The target is an acetyltransferase of the GNAT family from Cytophagales, and the sequence shown may be only one domain of it. Enzymes of this family transfer an acetyl group from acetyl-CoA to a substrate. The binder is a nanobody of 121 residues. Everything reported here, structures and binding effects alike, was computed; nothing was measured.

Target sequence: MSFKTETLEPSNNHSETILSDITQFLFTHLGKYGDPANDIRKAINYALSTEQGKGGRVLAMRDEAKDNQLIGAVVLNETEMEDYMPENILVYIAVHEGYRGAGIGKKLVETALKMVNGSVALHVEHDNPAKRLYERLGFTNKYLEMRWQASN

Starting nanobody, numbered sequentially along the chain: QVQLVESGGGLVQAGGSLRLSCTASGYTISDYLVAWYRQAPGKERELVAAINSKDDTLYADSVKGRFTISRDNTKNTVSLQMDSLKPEDTAVYYCNAILTISPLGGSLSFWGQGTQVTVSS

This is the structural model for those sequences.
Amino acid sequence: MSFKTETLEPSNNHSETILSDITQFLFTHLGKYGDPANDIRKAINYALSTEQGKGGRVLAMRDEAKDNQLIGAVVLNETEMEDYMPENILVYIAVHEGYRGAGIGKKLVETALKMVNGSVALHVEHDNPAKRLYERLGFTNKYLEMRWQASN
Amino acid sequence: QVQLVESGGGLVQAGGSLRLSCTASGYTISDYLVAWYRQAPGKERELVAAINSKDDTLYADSVKGRFTISRDNTKNTVSLQMDSLKPEDTAVYYCNAILTISPLGGSLSFWGQGTQVTVSS
């Protein structure tokens, strides 16, 4: 298999075509676990921003045998925190629906964990089967997330 | 029989409109993301528009403001309204319905047969 992972780092020089392709990919392959495309793009923009207080990584996995088709993507945001809060949040991850059963999800998470310094936290929906993969990879479900929504 | 069937393609003059429909049979499309792709001769298939189960929409830049995707779960149908058509929109249009069981590995996916859209000058 000729799968190649490319890491995008903070820069002002990323092509809009590439960023739009990754946004479209995540929107499509997250399905019901996804967000509006504009929200996905905000997370990508945060990860790739050169502004102080922002940053992260975006990973793109491509199938070289299929004209470099995008088959996996991860968005990681740096928190600018440490110790009491994780250094990184894995905000979005998806594998192309046509690449089921090839171990790509595991490889993508493992690659993402190696690409960042410090701890990684994520949120996973209670009914999302990916939870089992995260647990096998050493994530622990230590806390419940509680959200209060401003009414404005 | 599980199927996804497109309809509504055809020949239209530039500036005109077409409405494509994508109807599922044998399953309920309400939890699926539905996407329209197009492929012109000699070109790669490209995403045109998508709508997820929450009715969030996404459009390719080349069609924003001209195309509108919508879902009608009571008819098990997703439609693509195509206005202000240009010769560059000429392609075979395909719909694809994806149920994401897991974003890391599990899905069901169905493709339609394709419908030709030809936009003349």

The site on the target combined greasy and charged surface. One part was helical, with F27 at its center and Q24, T28, L30 and A37 around it. Beside it ran a loop from G31 to D35, which included K32 and Y33. A second greasy area was formed by I93, A94 and V95 on a strand together with G105, A130, L133 and Y134 on helices. Between these lay a charged stretch with E97 and R100, and D67 sat at the edge.

In the starting model, the binder's L33 (CDR1) and A50, N52, D56 and L58 (CDR2) lay against the target's F27, while K54 hydrogen-bonded through its side chain to the backbone of K32 and G34. CDR3 did the rest. T100 and P103 rested on L30 and Y33, L104 filled the second greasy area, and S107 and S109 hydrogen-bonded at E97.

The first variant carried two CDR3 edits, L104V and G106I. Comment attached to the pair: predicted to hurt binding badly, so the incumbent stayed. L104 had been in contact with the target's I93, G105, A130, L133 and Y134, while G106 only grazed R100. The model gave no reliable placement for either new residue. Valine is smaller than leucine and isoleucine far bulkier than glycine, so a poorer fit is a reasonable inference, but the two edits could not be separated.

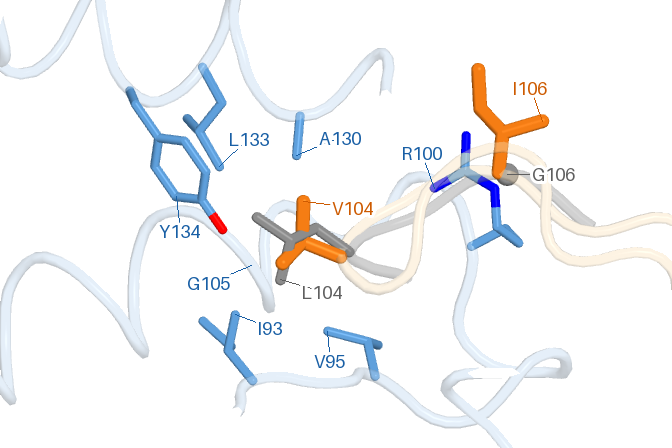
Close-up of L104V and G106I, with the old side chains in gray, the new ones in orange, and the target's I93, V95, R100, G105, A130, L133 and Y134 in blue. The close-ups each come from a single predicted structure, whose polar contacts are dashed; some don't hold up in repeat predictions, and the text doesn't count them.

The next variant made one CDR3 edit, G105I. In it, recognition of the target was predicted to be poorer than in the incumbent, which was kept. G105 had only brushed the target's R100 and G101. I105 found a new surface on P129, and the binder's S102 gained a hydrogen bond to N128, but the side chain of S107 lost its bond to the backbone of E97. The likely inference is that a bulky side chain here disturbed the loop more than its new contact repaid.

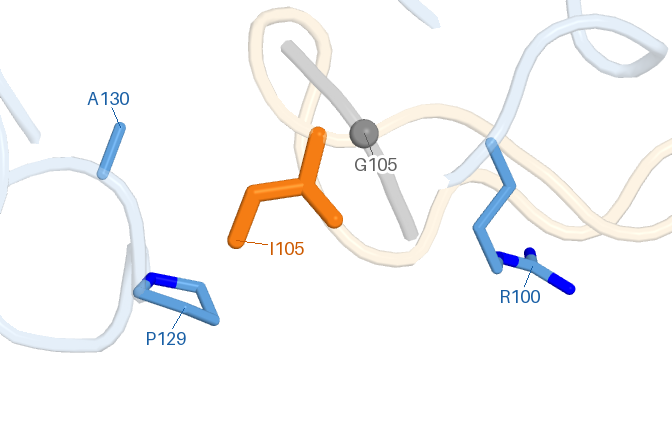
Close-up of G105I with the target's R100, P129 and A130.

In CDR2, the edit L58R was tried. Were the binder to take it on, the predicted result would be a large loss of binding; the incumbent was unchanged. L58 had lain against the target's Q24 and F27, a largely greasy contact. R58 had no position the model could settle on. A long, positively charged side chain is probably a poor substitute for leucine beside an aromatic ring.

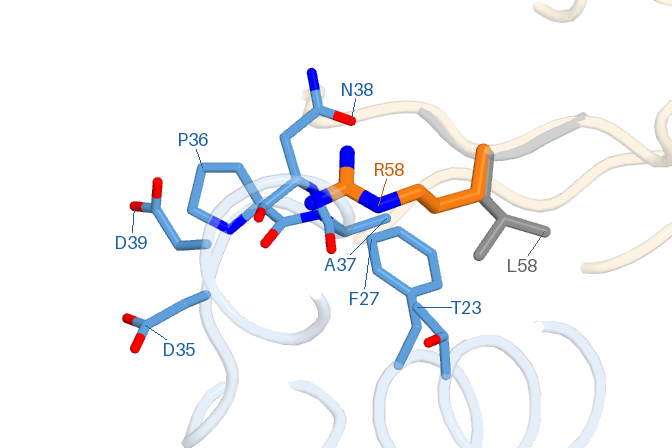
Close-up of L58R, laid onto the earlier design's pose, with the target's T23, F27, D35, P36, A37, N38 and D39.

CDR1 was tested with L33I. Taken on its own, this edit appeared to disfavor binding strongly, by prediction, and the incumbent held. L33 had sat on the target's F27 and T28; I33 could not be placed with confidence. Both side chains are greasy and equal in size, so the contacts do not explain so large a drop. At most, it hints that the position is sensitive to side-chain shape.

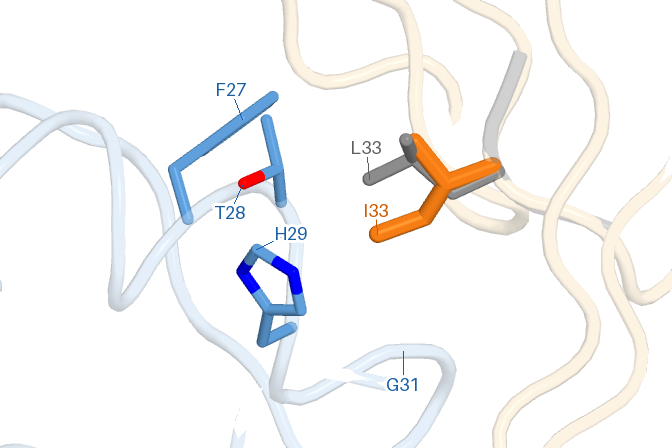
Close-up of L33I with the target's F27, T28, H29 and G31.

Two edits then came together, S53D in CDR2 and G105D in CDR3. Comment attached to the pair: predicted to help binding, and this variant became the incumbent. S53 had only grazed the target's K32, whereas D53 lay firmly against it. D105 hydrogen-bonded to the backbone of G101 through both its own backbone and its side chain. Elsewhere, L33 reached G31, the backbone of P103 bonded to R100, and the side chain of S107 bonded to E97. Opposite charges plausibly favored D53 beside K32, but neither edit can be given the credit alone.

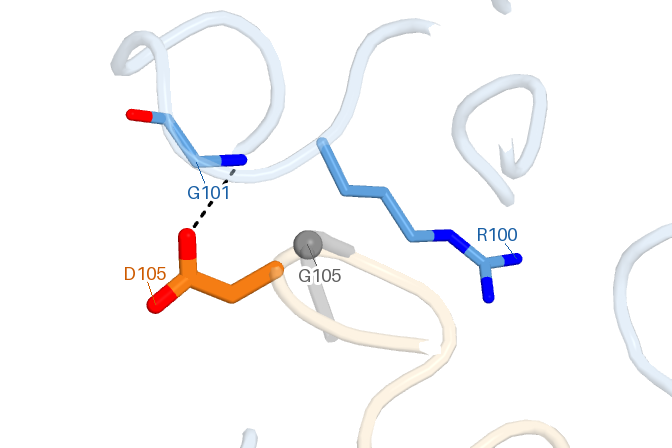
Close-up of G105D with the target's R100 and G101.

On this new incumbent, D56N and L58S were combined in CDR2. In that variant, recognition of the target was predicted to be poorer than in the incumbent, which was retained. N56 kept the contacts D56 had made with the target's F27 and P36. S58 still touched F27 but gave up Q24 and A37, and the binder's E44 came to rest on D67. The smaller, polar serine probably covered the greasy surface less well, although this variant alone could not show which edit did the harm.

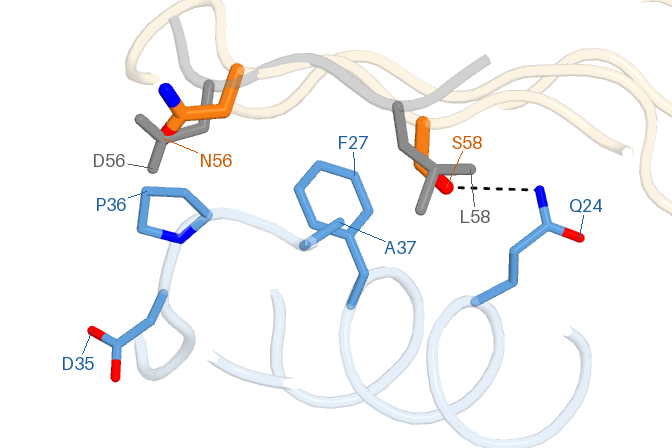
Close-up of L58S and D56N with the target's Q24, F27, D35, P36 and A37.

The following edit, L108R, lay near the end of CDR3. Were the binder to adopt it, the predicted result would be an improvement in binding, and it was carried forward into a new incumbent. Neither L108 nor R108 held any steady contact with the target, so the interface does not explain the gain. It is best read as an effect of unknown origin, not as evidence that the target wants an arginine here.

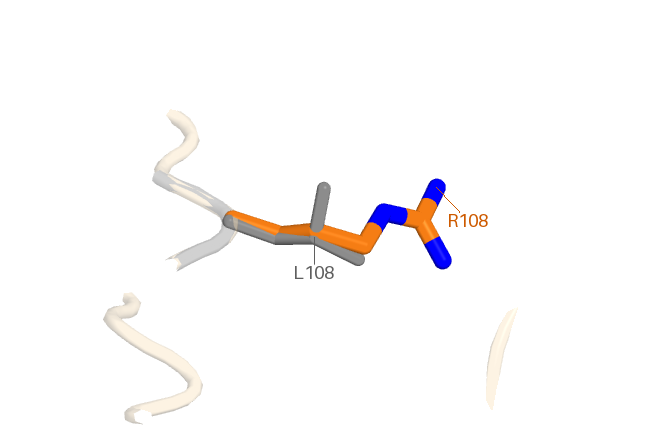
Close-up of L108R, with no target residue close enough to be drawn.

Next came two more CDR3 edits together, S102V and S107Y. Taken as a pair, they appeared to disfavor binding strongly, again by prediction, and the incumbent stayed. S102 had rested on the target's P129 while its backbone bonded to R100. S107 had touched R100 and used its side chain to bond with E97, at both the backbone and the side chain. Neither replacement could be placed reliably. Tyrosine is much larger than serine, so crowding at 107 is a fair inference, but the pair left the blame undivided.

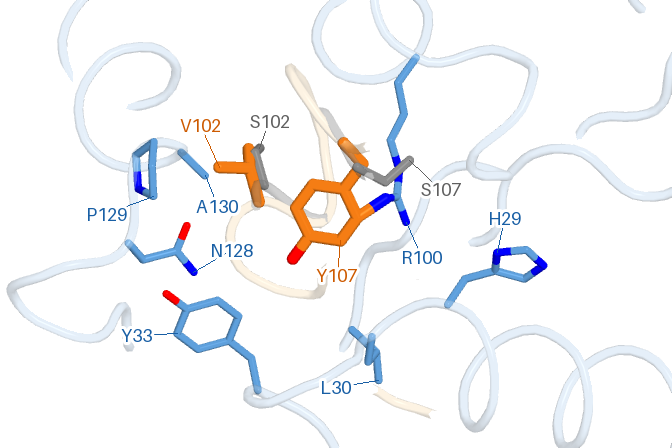
Close-up of S107Y and S102V with the target's H29, L30, Y33, R100, N128, P129 and A130.

S107N tested one of those positions by itself. Comment attached to the edit: predicted to hurt binding badly, with no change of incumbent. N107 still hydrogen-bonded to the target's E97 and lay against both E97 and R100, but the bond from S107's side chain to the backbone of E97 was gone. Asparagine is polar too, so polarity alone was evidently not enough; its extra size may have cost the close fit that serine had.

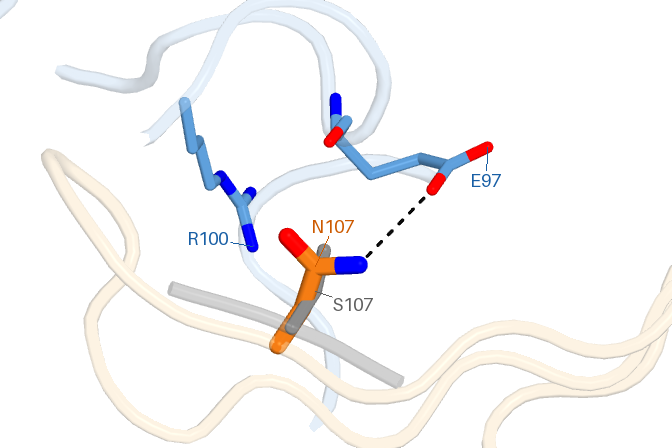
Close-up of S107N with the target's E97 and R100.

The edit N52D returned to CDR2. In this variant, recognition of the target was predicted to be poorer than in the incumbent, so N52 remained. Both N52 and D52 lay against the target's F27, and no other contact was seen to change. The contacts therefore do not account for the loss. The added negative charge is the obvious chemical difference, and it may simply have been unwelcome here.

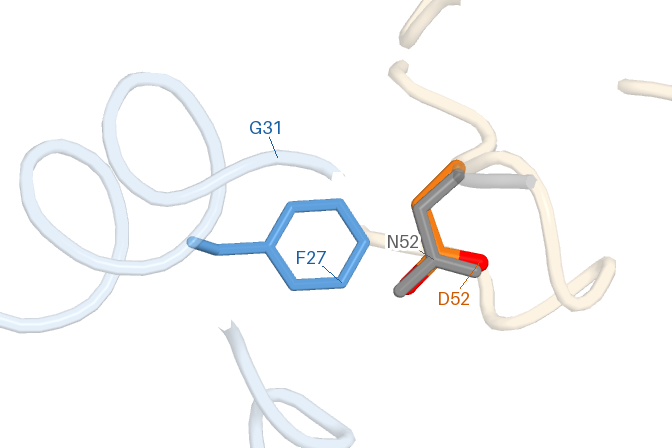
Close-up of N52D with the target's F27 and G31.

T100M followed in CDR3. Were the binder to take it on, a large loss of binding would be the predicted result; the incumbent was not replaced. T100 had fitted against the target's L30 and Y33, and M100 had no dependable position there. Methionine is longer than threonine and lacks its hydroxyl, so the likeliest inference is that this spot had little room for a longer side chain.

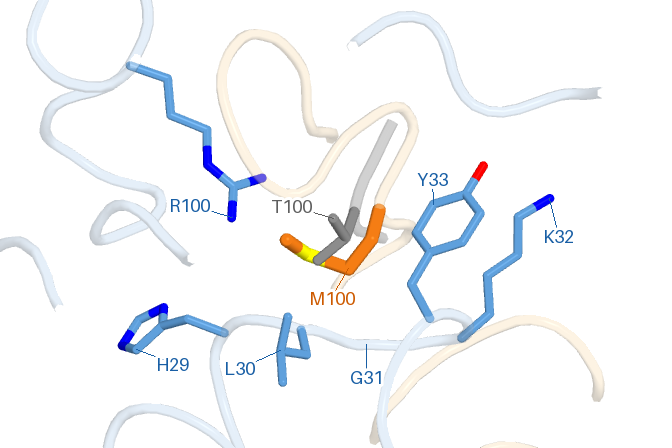
Close-up of T100M with the target's H29, L30, G31, K32, Y33 and R100.

S102Q then examined position 102 alone. Taken on its own, it appeared to disfavor binding strongly in the prediction, and S102 was kept. Q102 touched the target's A130 as well as P129, yet the backbone bond from residue 102 to R100 disappeared. The neighboring L104 shifted too, gaining A94 and losing A130. The longer side chain probably pushed the loop out of its favored position, so more contact at 102 did not mean a better interface.

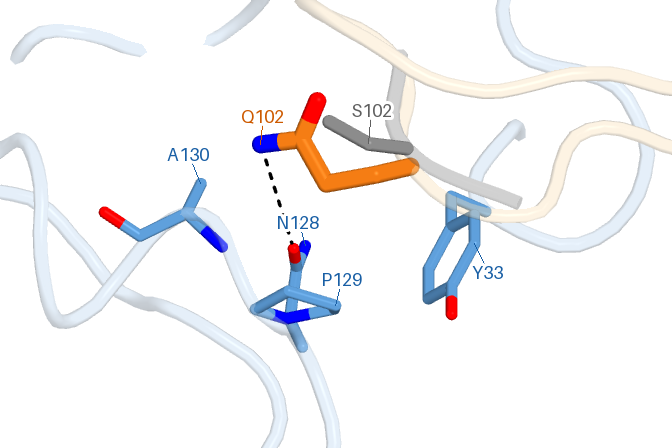
Close-up of S102Q with the target's Y33, N128, P129 and A130.

D56N was next tried without a partner. Comment attached to the edit: predicted not to matter for binding, so the incumbent kept D56. Both D56 and N56 lay against the target's F27 and P36, and the loss of a negative charge made no clear difference. This suggests that L58S caused most of the harm when the two were combined, though that pair was tested on an earlier incumbent.

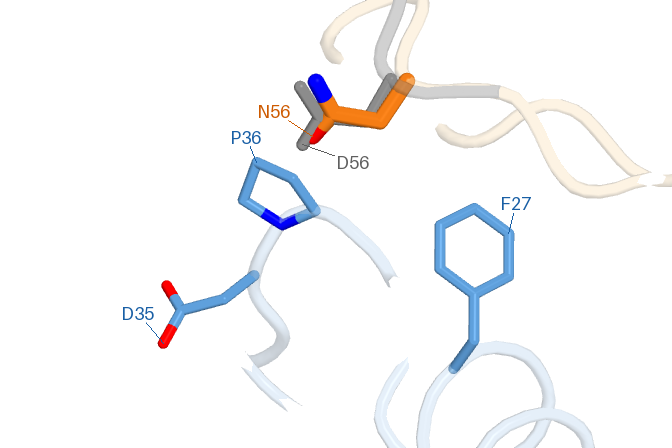
Close-up of D56N with the target's F27, D35 and P36.

L104I went back to the second greasy area. In this variant, recognition of the target was predicted to be poorer than in the incumbent, which stood. I104 kept I93, G105 and A130 and added V95 and L133, but it lost Y134; away from the edit, L58 lost A37. Isoleucine matches leucine in size and greasiness, so its branching close to the backbone is the likely reason for a less suitable fit.

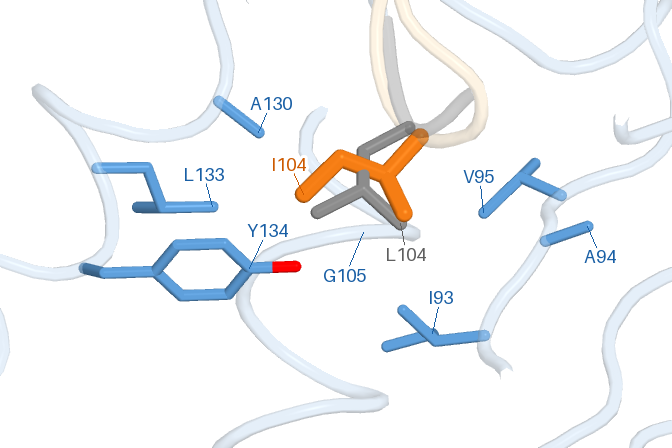
Close-up of L104I with the target's I93, A94, V95, G105, A130, L133 and Y134.

Then came G106E in CDR3. Were the binder to adopt it, the predicted result would be an improvement in binding, and the edit was carried into a new incumbent. The backbone of G106 had bonded to the target's R100; E106 only skimmed that residue, and the backbone bond from S102 to R100 was lost as well. In exchange, T100 and S107 each formed a hydrogen bond to R100. A negative charge near an arginine is favorable in principle, which may have helped even without a firm direct contact.

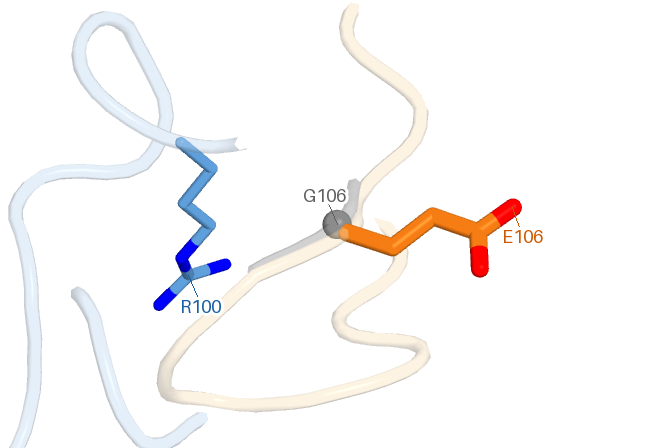
Close-up of G106E with the target's R100.

S107I was tried on that incumbent. Taken on its own, it appeared to disfavor binding strongly, by prediction, and S107 stayed. The serine side chain had hydrogen-bonded to R100 and to the backbone of E97 on the target, while I107 could not be placed with confidence. Isoleucine is bulkier and its side chain cannot hydrogen-bond, so it was probably ill suited to this polar, charged spot.

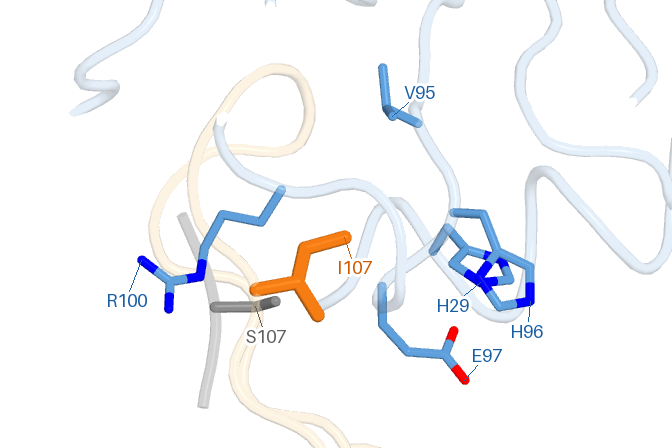
Close-up of S107I with the target's H29, V95, H96, E97 and R100.

The best design overall was therefore the incumbent carrying S53D, G105D, L108R and G106E. Its predicted binding was far better than that of the starting nanobody, and its interface was modelled with confidence.

Final nanobody sequence: QVQLVESGGGLVQAGGSLRLSCTASGYTISDYLVAWYRQAPGKERELVAAINDKDDTLYADSVKGRFTISRDNTKNTVSLQMDSLKPEDTAVYYCNAILTISPLDESRSFWGQGTQVTVSS

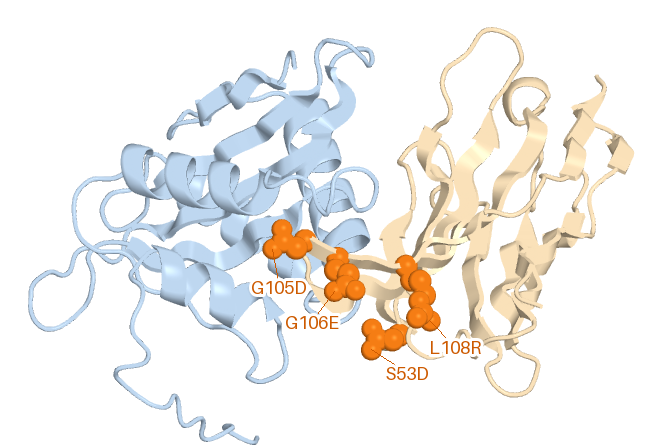
The whole final complex, with the target in pale blue, the binder in pale orange, and the side chains that differ from the start as orange spheres.

For this target, the predictions favored a binder that fills two greasy areas and treats the charged stretch between them with care. Around the target's F27, they favored leucine at binder positions 33 and 58. Isoleucine at 33 and arginine at 58 were both strongly disfavored, and serine at 58 probably cost binding too, although it was tested only alongside D56N. N52 was preferred to aspartate, while position 56 tolerated either aspartate or asparagine.

In the second greasy area, leucine was the favored residue at 104. Isoleucine lost ground there, and valine fared badly in company with G106I. A greasy side chain was not sufficient; its shape seemed to matter as well.

The small polar residues of CDR3 were the least forgiving. At 107, beside the target's E97 and R100, serine was favored over asparagine and isoleucine, and over tyrosine in a paired test. At 102, near P129, serine was favored over glutamine, and over valine in that same pair. At 100, against L30 and Y33, threonine was favored over methionine. Larger residues at these three positions are best avoided, even when they keep or add a contact.

Negative charge looked useful near the target's basic residues: glutamate at 106 near R100, and probably aspartate at 53 beside K32. Aspartate at 105, next to G101, belonged to the same helpful pair as D53, so its own share is unknown, but isoleucine there was disfavored. The N52D result warns against adding negative charge everywhere. Arginine at 108 was also favored, for reasons the contacts do not reveal, and is worth keeping without building a rule on it.